Student: The target is a Nudix hydrolase domain-containing protein: MKLEEHFKLIPEVYLVLVRDKKVLLSRRFQTGYEDGNYSMIAGHADGNETMREALAREAKEEAGITIDPKKLEHLLTMHRWCGDHERIGFYFTAEQWGGEIKNTEPNKCDDLAWFPINRLPDNTILYIRKAIECYINGVRYTEFGWGEKQ

The starting design is a 63-residue minibinder: RPFDDSPADQQPAYRLLYEIYREARRSGDSDDAIAALRRILRQAKSPRIRHAVRNMIAALERQ

Modelled complex:
């Protein structure tokens, strides 16, 4: 089949930072999607970059930290049904980074903070909660929303 | 038209849905929340909103 004939989905990248049994979460603000709910440092892959390069770029843009893409370790791939489209999310972690974490996109995030990994905020986005569950249980691939597809 | 596909309609609907979900998780009593979510599902037209509601119902039923 030719390239234009293949099904397409949206690639996303997510940063799972864990320290002292806490995970770094980012509350969405004024984005038009899930505002007021916790997600992670994340973004879309823009093409002409690897998934790890995309995530390093997002980490710098959103939290002011520098991560060598080769030091990002894959944790989970999640395939989401989103009601009218599909997304594939790549979740990575890093043990070390340059700089100090701070909210460098305050127009799109109003809380960037560490939360106990076993006691997430009640308003954590459902697939983010699922991704953290997968991390805790050592699951490296999952599907989200497909059982509820109609 | 609540629960239409427009981005403006989706943000308020998500806040309402999460408030229902959060209350049920906090109280441990999911029955009223599931009933409310099912009423919303019967009226919602947006595929994304309908799917979010189904996900929340499934999560509460596993509680």
């Amino acid at each position: 089949m030719k390239l234009e004939e293949h099904f397409k989905l949206i690639p996303e990248v997510y940063l799972v930072l864990v320290r002292d049994k806490k995970v770094l979460l980012s509350r969405r603000f004024q984005t038009g999607y899930e505002d007021g709910n916790y997600s992670m440092i994340a973004g879309h892959a823009d093409g002409n970059e690897t998934m790890r390069e995309a995530l390093a770029r997002e980490a710098k843009e959103e939290a002011g930290i520098t991560i060598d893409p080769k030091k990002l370790e894959h944790l989970l791939t999640m395939h989401r049904w989103c009601g009218d489209h599909e997304r594939i999310g790549f979740y990575f972690t890093a043990e070390q980074w340059g700089g100090e974490i701070k909210n460098t996109e305050p127009n799109k995030c109003d809380d960037l903070a560490w939360f106990p990994i076993n006691r997430l905020p009640d308003n954590t986005i459902l697939y983010i909660r699922k991704a953290i569950e997968c991390y805790i249980n050592g699951v490296r691939y999952t599907e989200f929303g497909w059982g509820e597809k109609q | 038209r609540p629960f239409d596909d427009s981005p403006a309609d989706q943000q308020p609907a998500y806040r309402l849905l999460y408030e229902i979900y959060r209350e049920a998780r906090r109280s441990g009593d999911s029955d009223d929340a599931i009933a409310a979510l099912r009423r919303i599902l019967r009226q919602a037209k947006s595929p994304r909103i309908r799917h979010a509601v189904r996900n929340m119902i499934a999560a509460l039923e596993r509680q």

Where do they meet?

Tutor: All structures and binding effects here are inferred by computation, not observed. Binder helix 1 lies against target Y33, E34, D35, N37, D122 and L126. Helix 3 meets target W81 through H85, plus F144, G145, E148 and Q150. Each candidate is built from and compared with the template, the best design so far.

Student: What does Q11H/R22Q/R25D do?

Tutor: It is predicted to impair binding. In helix 1, Q11 touches target D35, R22 touches target D122, and R25 sits near the like-charged target R129. The candidate cannot be placed reliably, so its contacts are unknown.

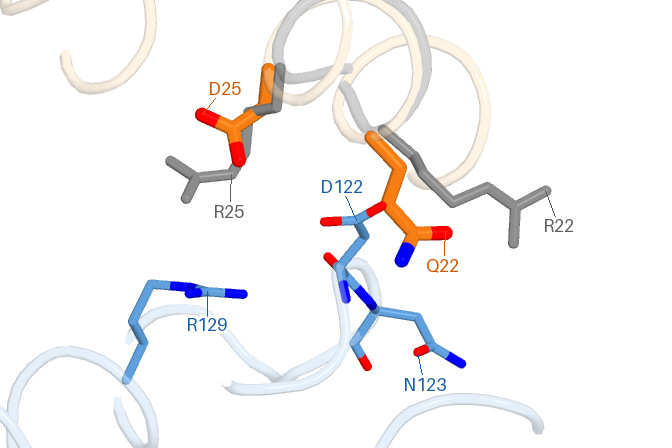
R22Q/R25D overlaid on the template pose near target D122, N123 and R129, with old side chains gray, new ones orange and target residues blue. Only one of the repeated predictions is pictured each time, with dashes for its possible hydrogen bonds; the text counts only contacts that most of the models share.

Student: And F3K/R22V?

Tutor: It outperforms in silico and becomes the template. In the N-terminal loop, F3 has no stable partner, whereas K3 rests on target H44 and hydrogen-bonds through its backbone to target H44 and R87. V22 keeps target D122 and adds N123. Either replacement could account for the gain.

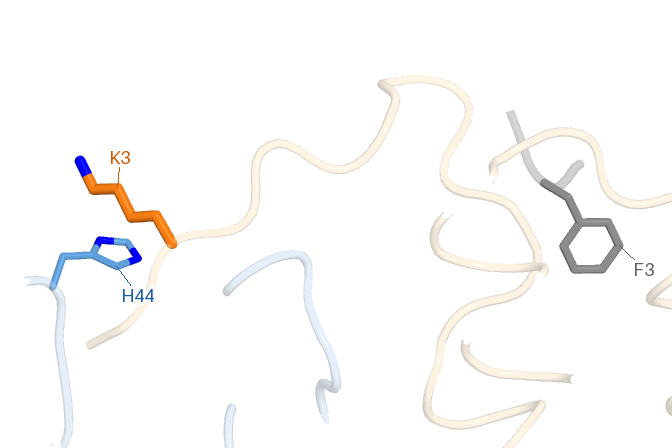
F3K beside target H44, with the old binder overlaid on the new pose.

Student: What about K3S/H51N?

Tutor: This is less likely to bind, by the model. It replaces both K3 and helix 3's H51, which hydrogen-bonds to the backbones of target W81 and G145. Smaller side chains may fill these sites poorly, but the pose is too uncertain to tell.

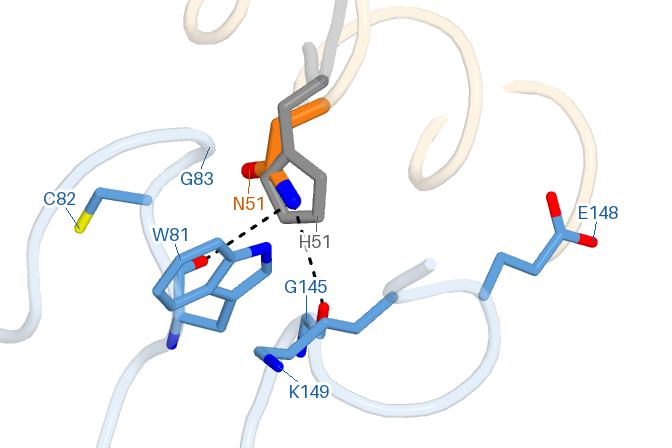
H51N near target W81, C82, G83, G145 and E148.

Student: How does Y14W/N55D fare?

Tutor: It underperforms in silico. In this template, binder Y14 has no lasting contact, and N55 only grazes target L126, F144, G145 and E148. Aspartate might repel that glutamate, though no dependable pose emerges.

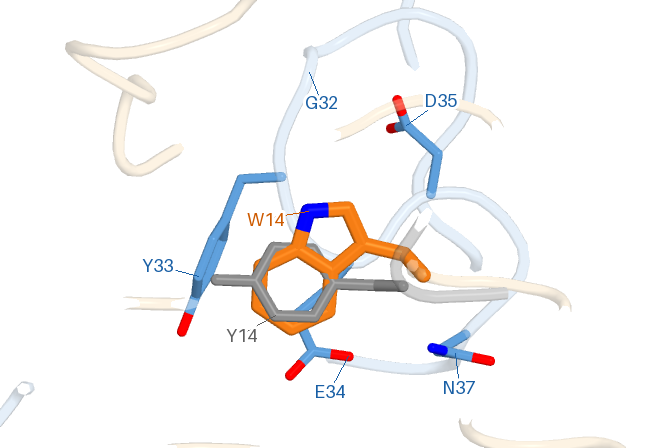
Y14W near target Y33, E34 and D35.

Student: And V22A/N55L?

Tutor: The pair is predicted to improve binding and is carried forward. A22 keeps target D122 but loses N123, while L55 settles against target F144 and E148. Leucine plausibly suits the phenyl ring better than a polar amide does, although its effect is not isolated.

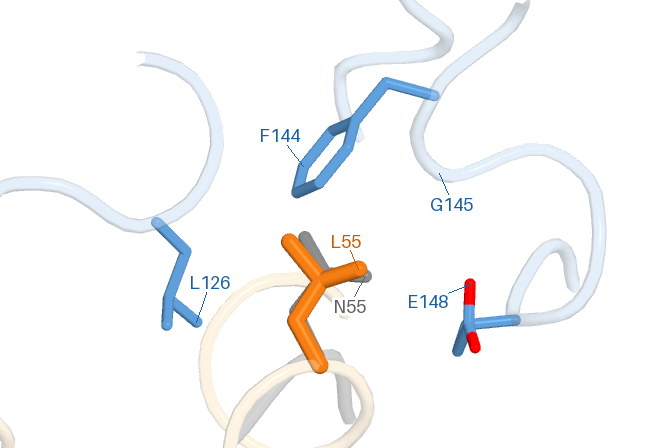
N55L near target L126, F144, G145 and E148.

Student: What happens with Q11V/H51E?

Tutor: It is far less likely to bind, by the model. Q11 touches target D35, and H51 nestles among target W81, C82, G83, G145 and E148. A carboxylate could be unwelcome beside E148, but there is no trustworthy pose to check.

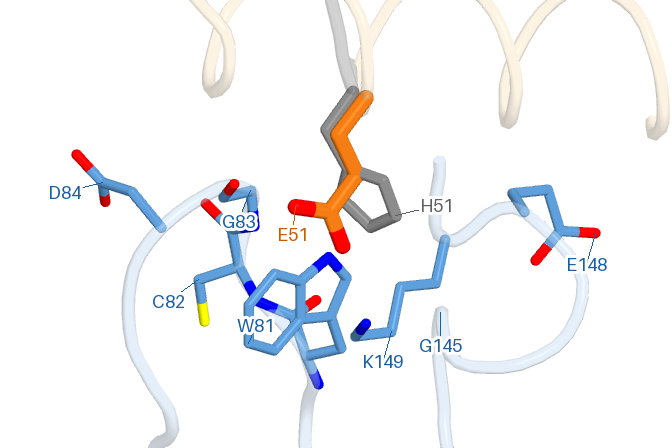
H51E overlaid on the template pose near target W81, G145 and E148.

Student: And K3Y/Y18N/A58E?

Tutor: It underperforms badly in silico. Y3 keeps the backbone bond to target H44 but not R87. In helix 1, N18 trades tyrosine's bond to the target L126 backbone for bonds to target D35 and N37. In helix 3, binder E58 puts negative charge against target E148, a possible repulsion.

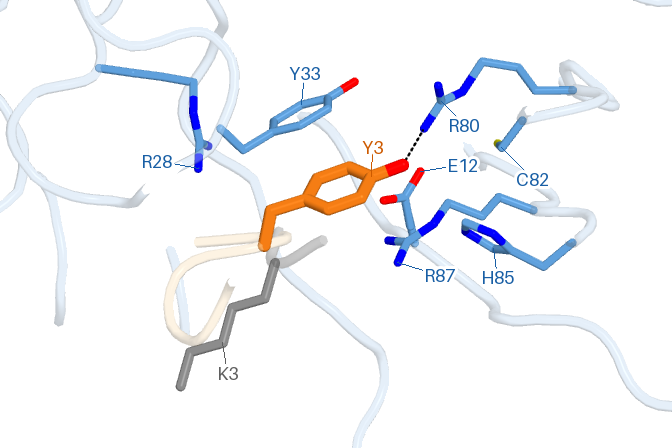
K3Y near target Y33, H85 and R87.

Student: What does Q11R/L55D do?

Tutor: It is predicted to impair binding greatly. Position 11 shifts from target D35 to G32, and D55 only skims target F144 and E148, where leucine packs. Lost nonpolar contact and an added acid may both cost.

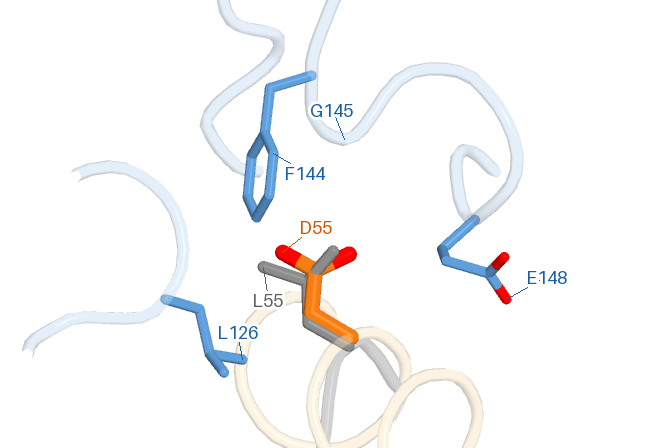
L55D near target F144 and E148.

Student: How about P2I/E19A/A22V?

Tutor: This is more likely to bind, by the model, and becomes the template. In the loop, I2 keeps proline's contacts with target R28, A42 and G43 and adds target E12, Y14 and Y33, perhaps filling that space better. V22 regains target N123, and position 19 has no stable contact either way.

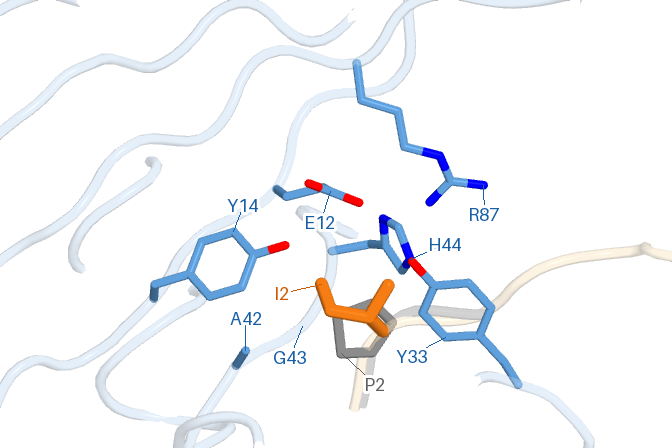
P2I among target E12, Y14, Y33, A42 and G43.

Student: And R48A/A58E?

Tutor: It underperforms heavily in silico. In helix 3, R48 lies against target D84 and H85 and forms a salt bridge with D84; alanine does neither. Binder E58 only brushes target E148, where A58 packs.

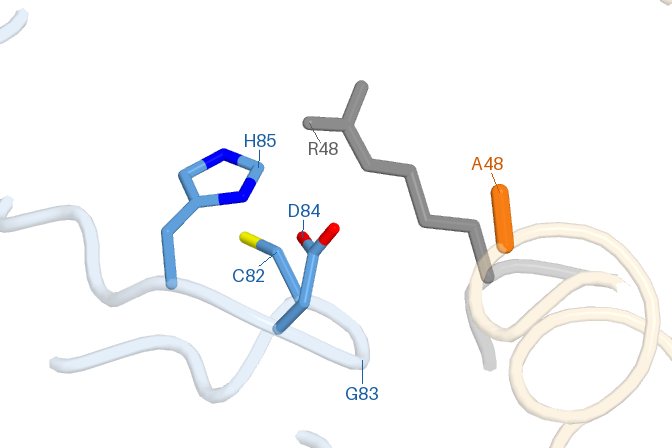
R48A near target D84 and H85.

Student: What about Y18E/L55I/R62K?

Tutor: These replacements are predicted to impair binding. E18 hydrogen-bonds to target N37 but loses the L126 bond and approaches the like-charged target E34. I55 adds target L126 and G145, while K62 loses a faint touch on target E148. Broader contact at one position does not guarantee a better candidate.

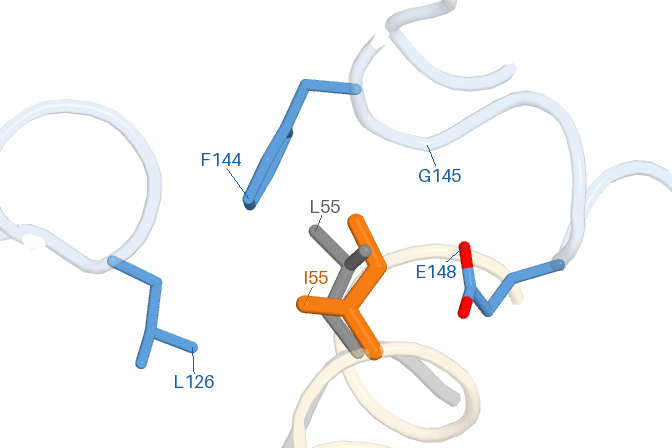
L55I near target L126, F144, G145 and E148.

Student: And R1Y/L55Q?

Tutor: By the model, it is much less likely to bind. The N-terminal R1 forms salt bridges with target E62 and E105; tyrosine packs there but cannot pair those charges. Q55 still touches target F144 and E148, though with a more polar side chain.

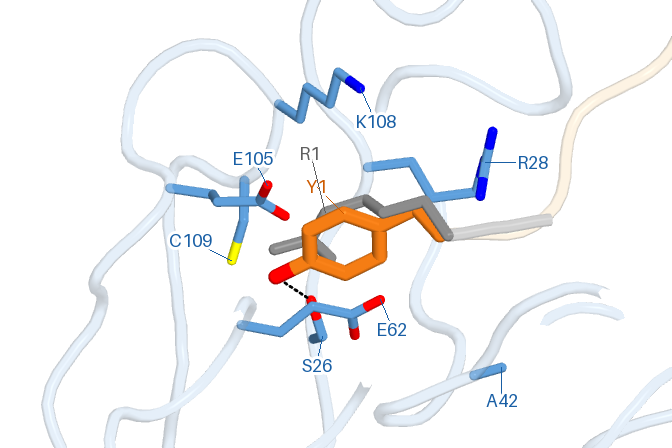
R1Y among target S26, E62, E105 and K108.

Student: How does Y18S/A24G do?

Tutor: It outperforms in silico and is the new template. S18 hydrogen-bonds to target N37 instead of leaning on it, and gives up the bond to target L126. Position 24 has no stable contact before or after, but neighboring R25 gains packing with target D122. These contacts do not clearly explain the gain.

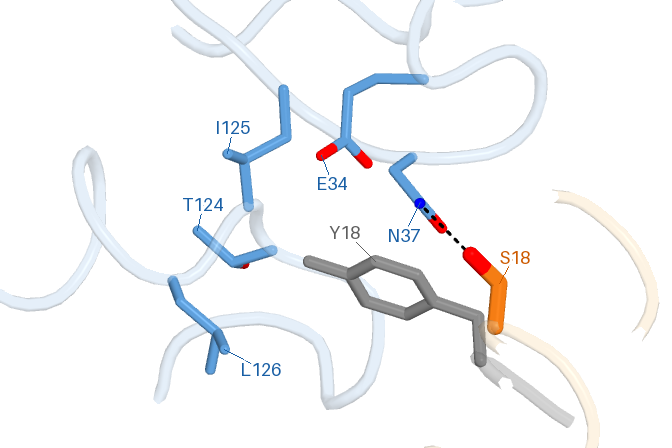
Y18S near target N37 and L126.

Student: And D4H/R26K/R48A?

Tutor: It is predicted to impair binding severely. In the loop, H4 keeps target Y33 and adds H85. However, K26 loses helix 1's R26 salt bridge to target D122, and A48 loses the bridge to target D84, plausibly loosening both helices.

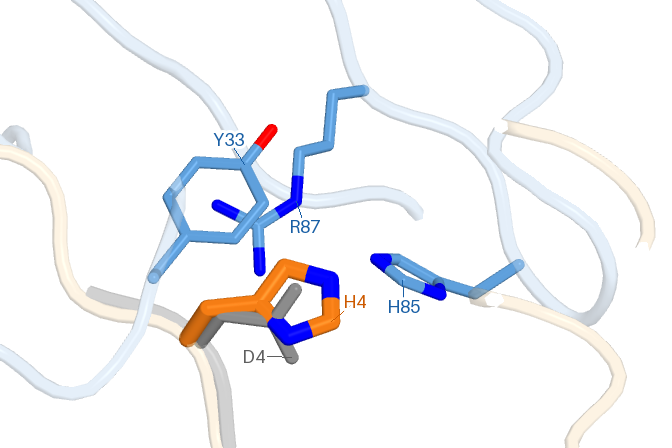
D4H near target Y33, H85 and R87.

Student: What about R1F/R48V/H51N?

Tutor: This candidate underperforms by a wide margin in silico. F1 and V48 cannot keep the salt bridges to target E62, E105 and D84. N51 retains only target C82 and G83, losing the W81 backbone bond. The costs cannot be separated.

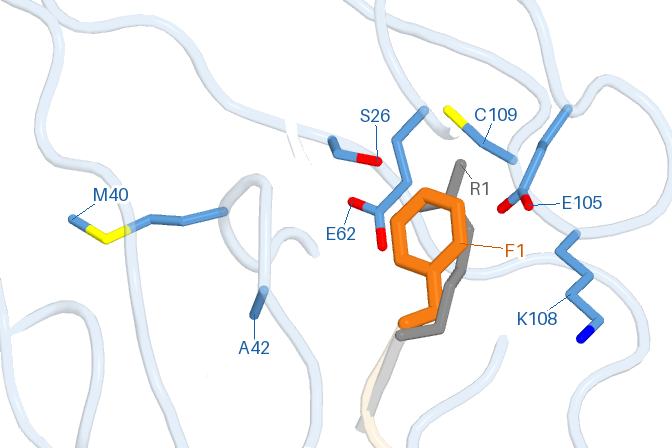
R1F among target E62, E105, K108 and C109.

Student: And D4H/A58E?

Tutor: It is far less likely to bind, by the model. H4 still touches target Y33, though binder I2 loses that contact. Binder E58 replaces alanine's packing on target E148 with a close like charge, which probably contributes.

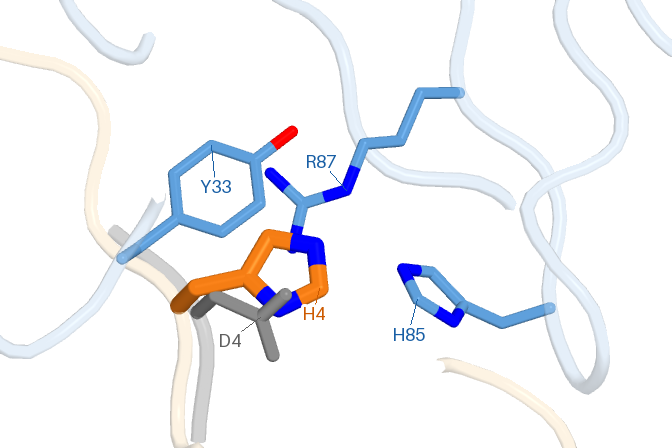
D4H beside target Y33, H85 and R87.

Student: What does R48A/A52K do?

Tutor: It is predicted to impair binding. In helix 3, K52 forms a salt bridge to target E34 where alanine has no partner, but A48 loses the one to target D84. The new pair apparently does not compensate.

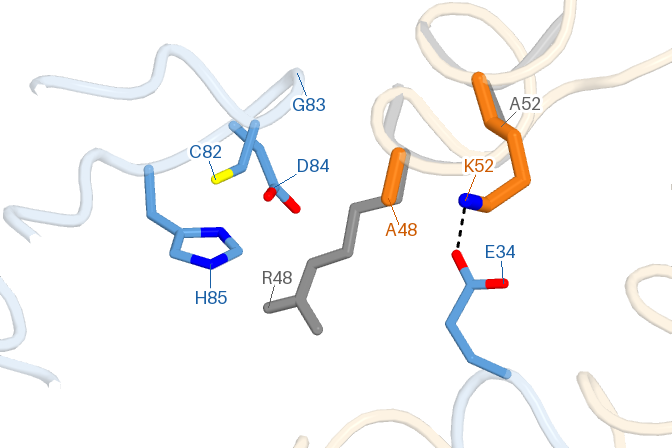
R48A/A52K near target E34, D84 and H85.

Student: And S27T/R48A?

Tutor: It underperforms in silico. Position 27 in helix 1 has no lasting contact as either residue, so the likelier cause is A48 letting go of target D84 and H85.

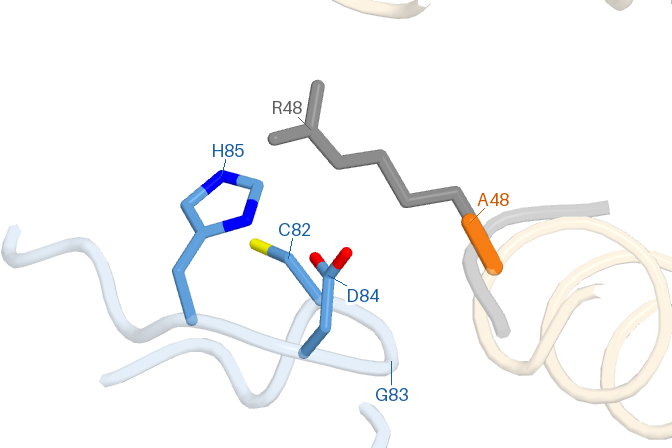
R48A near target C82, G83, D84 and H85.

Student: How about D4F/R15S?

Tutor: The pair is predicted to impair binding sharply. F4 loses aspartate's contact with target Y33, and binder R1 loses hydrogen bonds to target S26, A42 and E58. Position 15 has no stable contact either way, suggesting that the bulky ring displaces the loop.

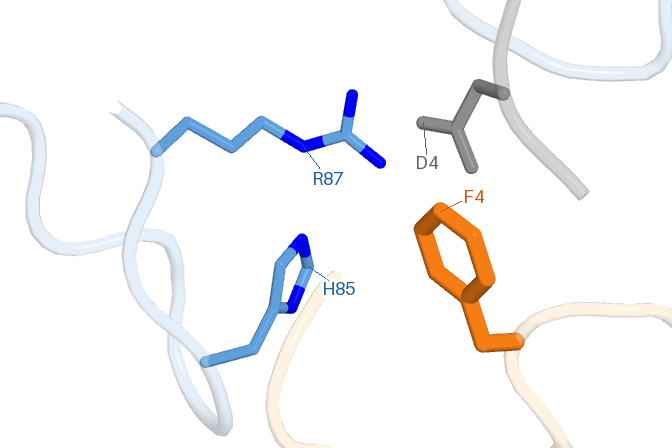
D4F near target H85 and R87, with the old binder overlaid on the new pose.

Student: Which design is best overall?

Tutor: The template carrying P2I/F3K/Y18S/E19A/R22V/A24G/N55L far outperforms the start in silico, with a confidently predicted interface: RIKDDSPADQQPAYRLLSAIYVEGRRSGDSDDAIAALRRILRQAKSPRIRHAVRLMIAALERQ

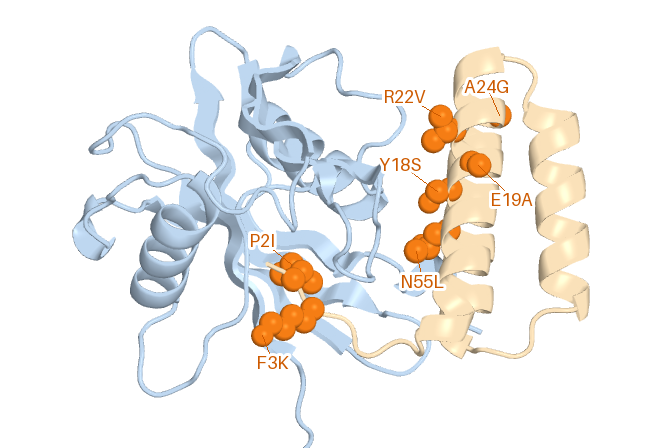
The final complex, with the target pale blue, the binder pale orange and side chains that differ from the start as orange spheres.

Student: What does this target want from a binder?

Tutor: The predictions favor an anchored N-terminal loop and positive charges facing target acids, though replacements always come in groups, so individual roles are inferred. In the loop, that means arginine at 1 for target E62 and E105, a branched nonpolar residue at 2 for target Y14 and Y33, lysine at 3 along target H44, and a small aspartate at 4.

On helix 1, they favor glutamine at 11 by target G32, a small hydrogen-bonding serine at 18 for target N37, and valine at 22 with arginines at 25 and 26 around target D122. On helix 3, they favor arginine at 48 for target D84, histidine at 51 for the target W81 backbone, leucine at 55 for target F144, and alanine at 58 against target E148.

They disfavor removing binder R1 or R48, aromatic residues at 3 or 4, and acids at 18, 51, 55 or 58, close to target E34 or E148.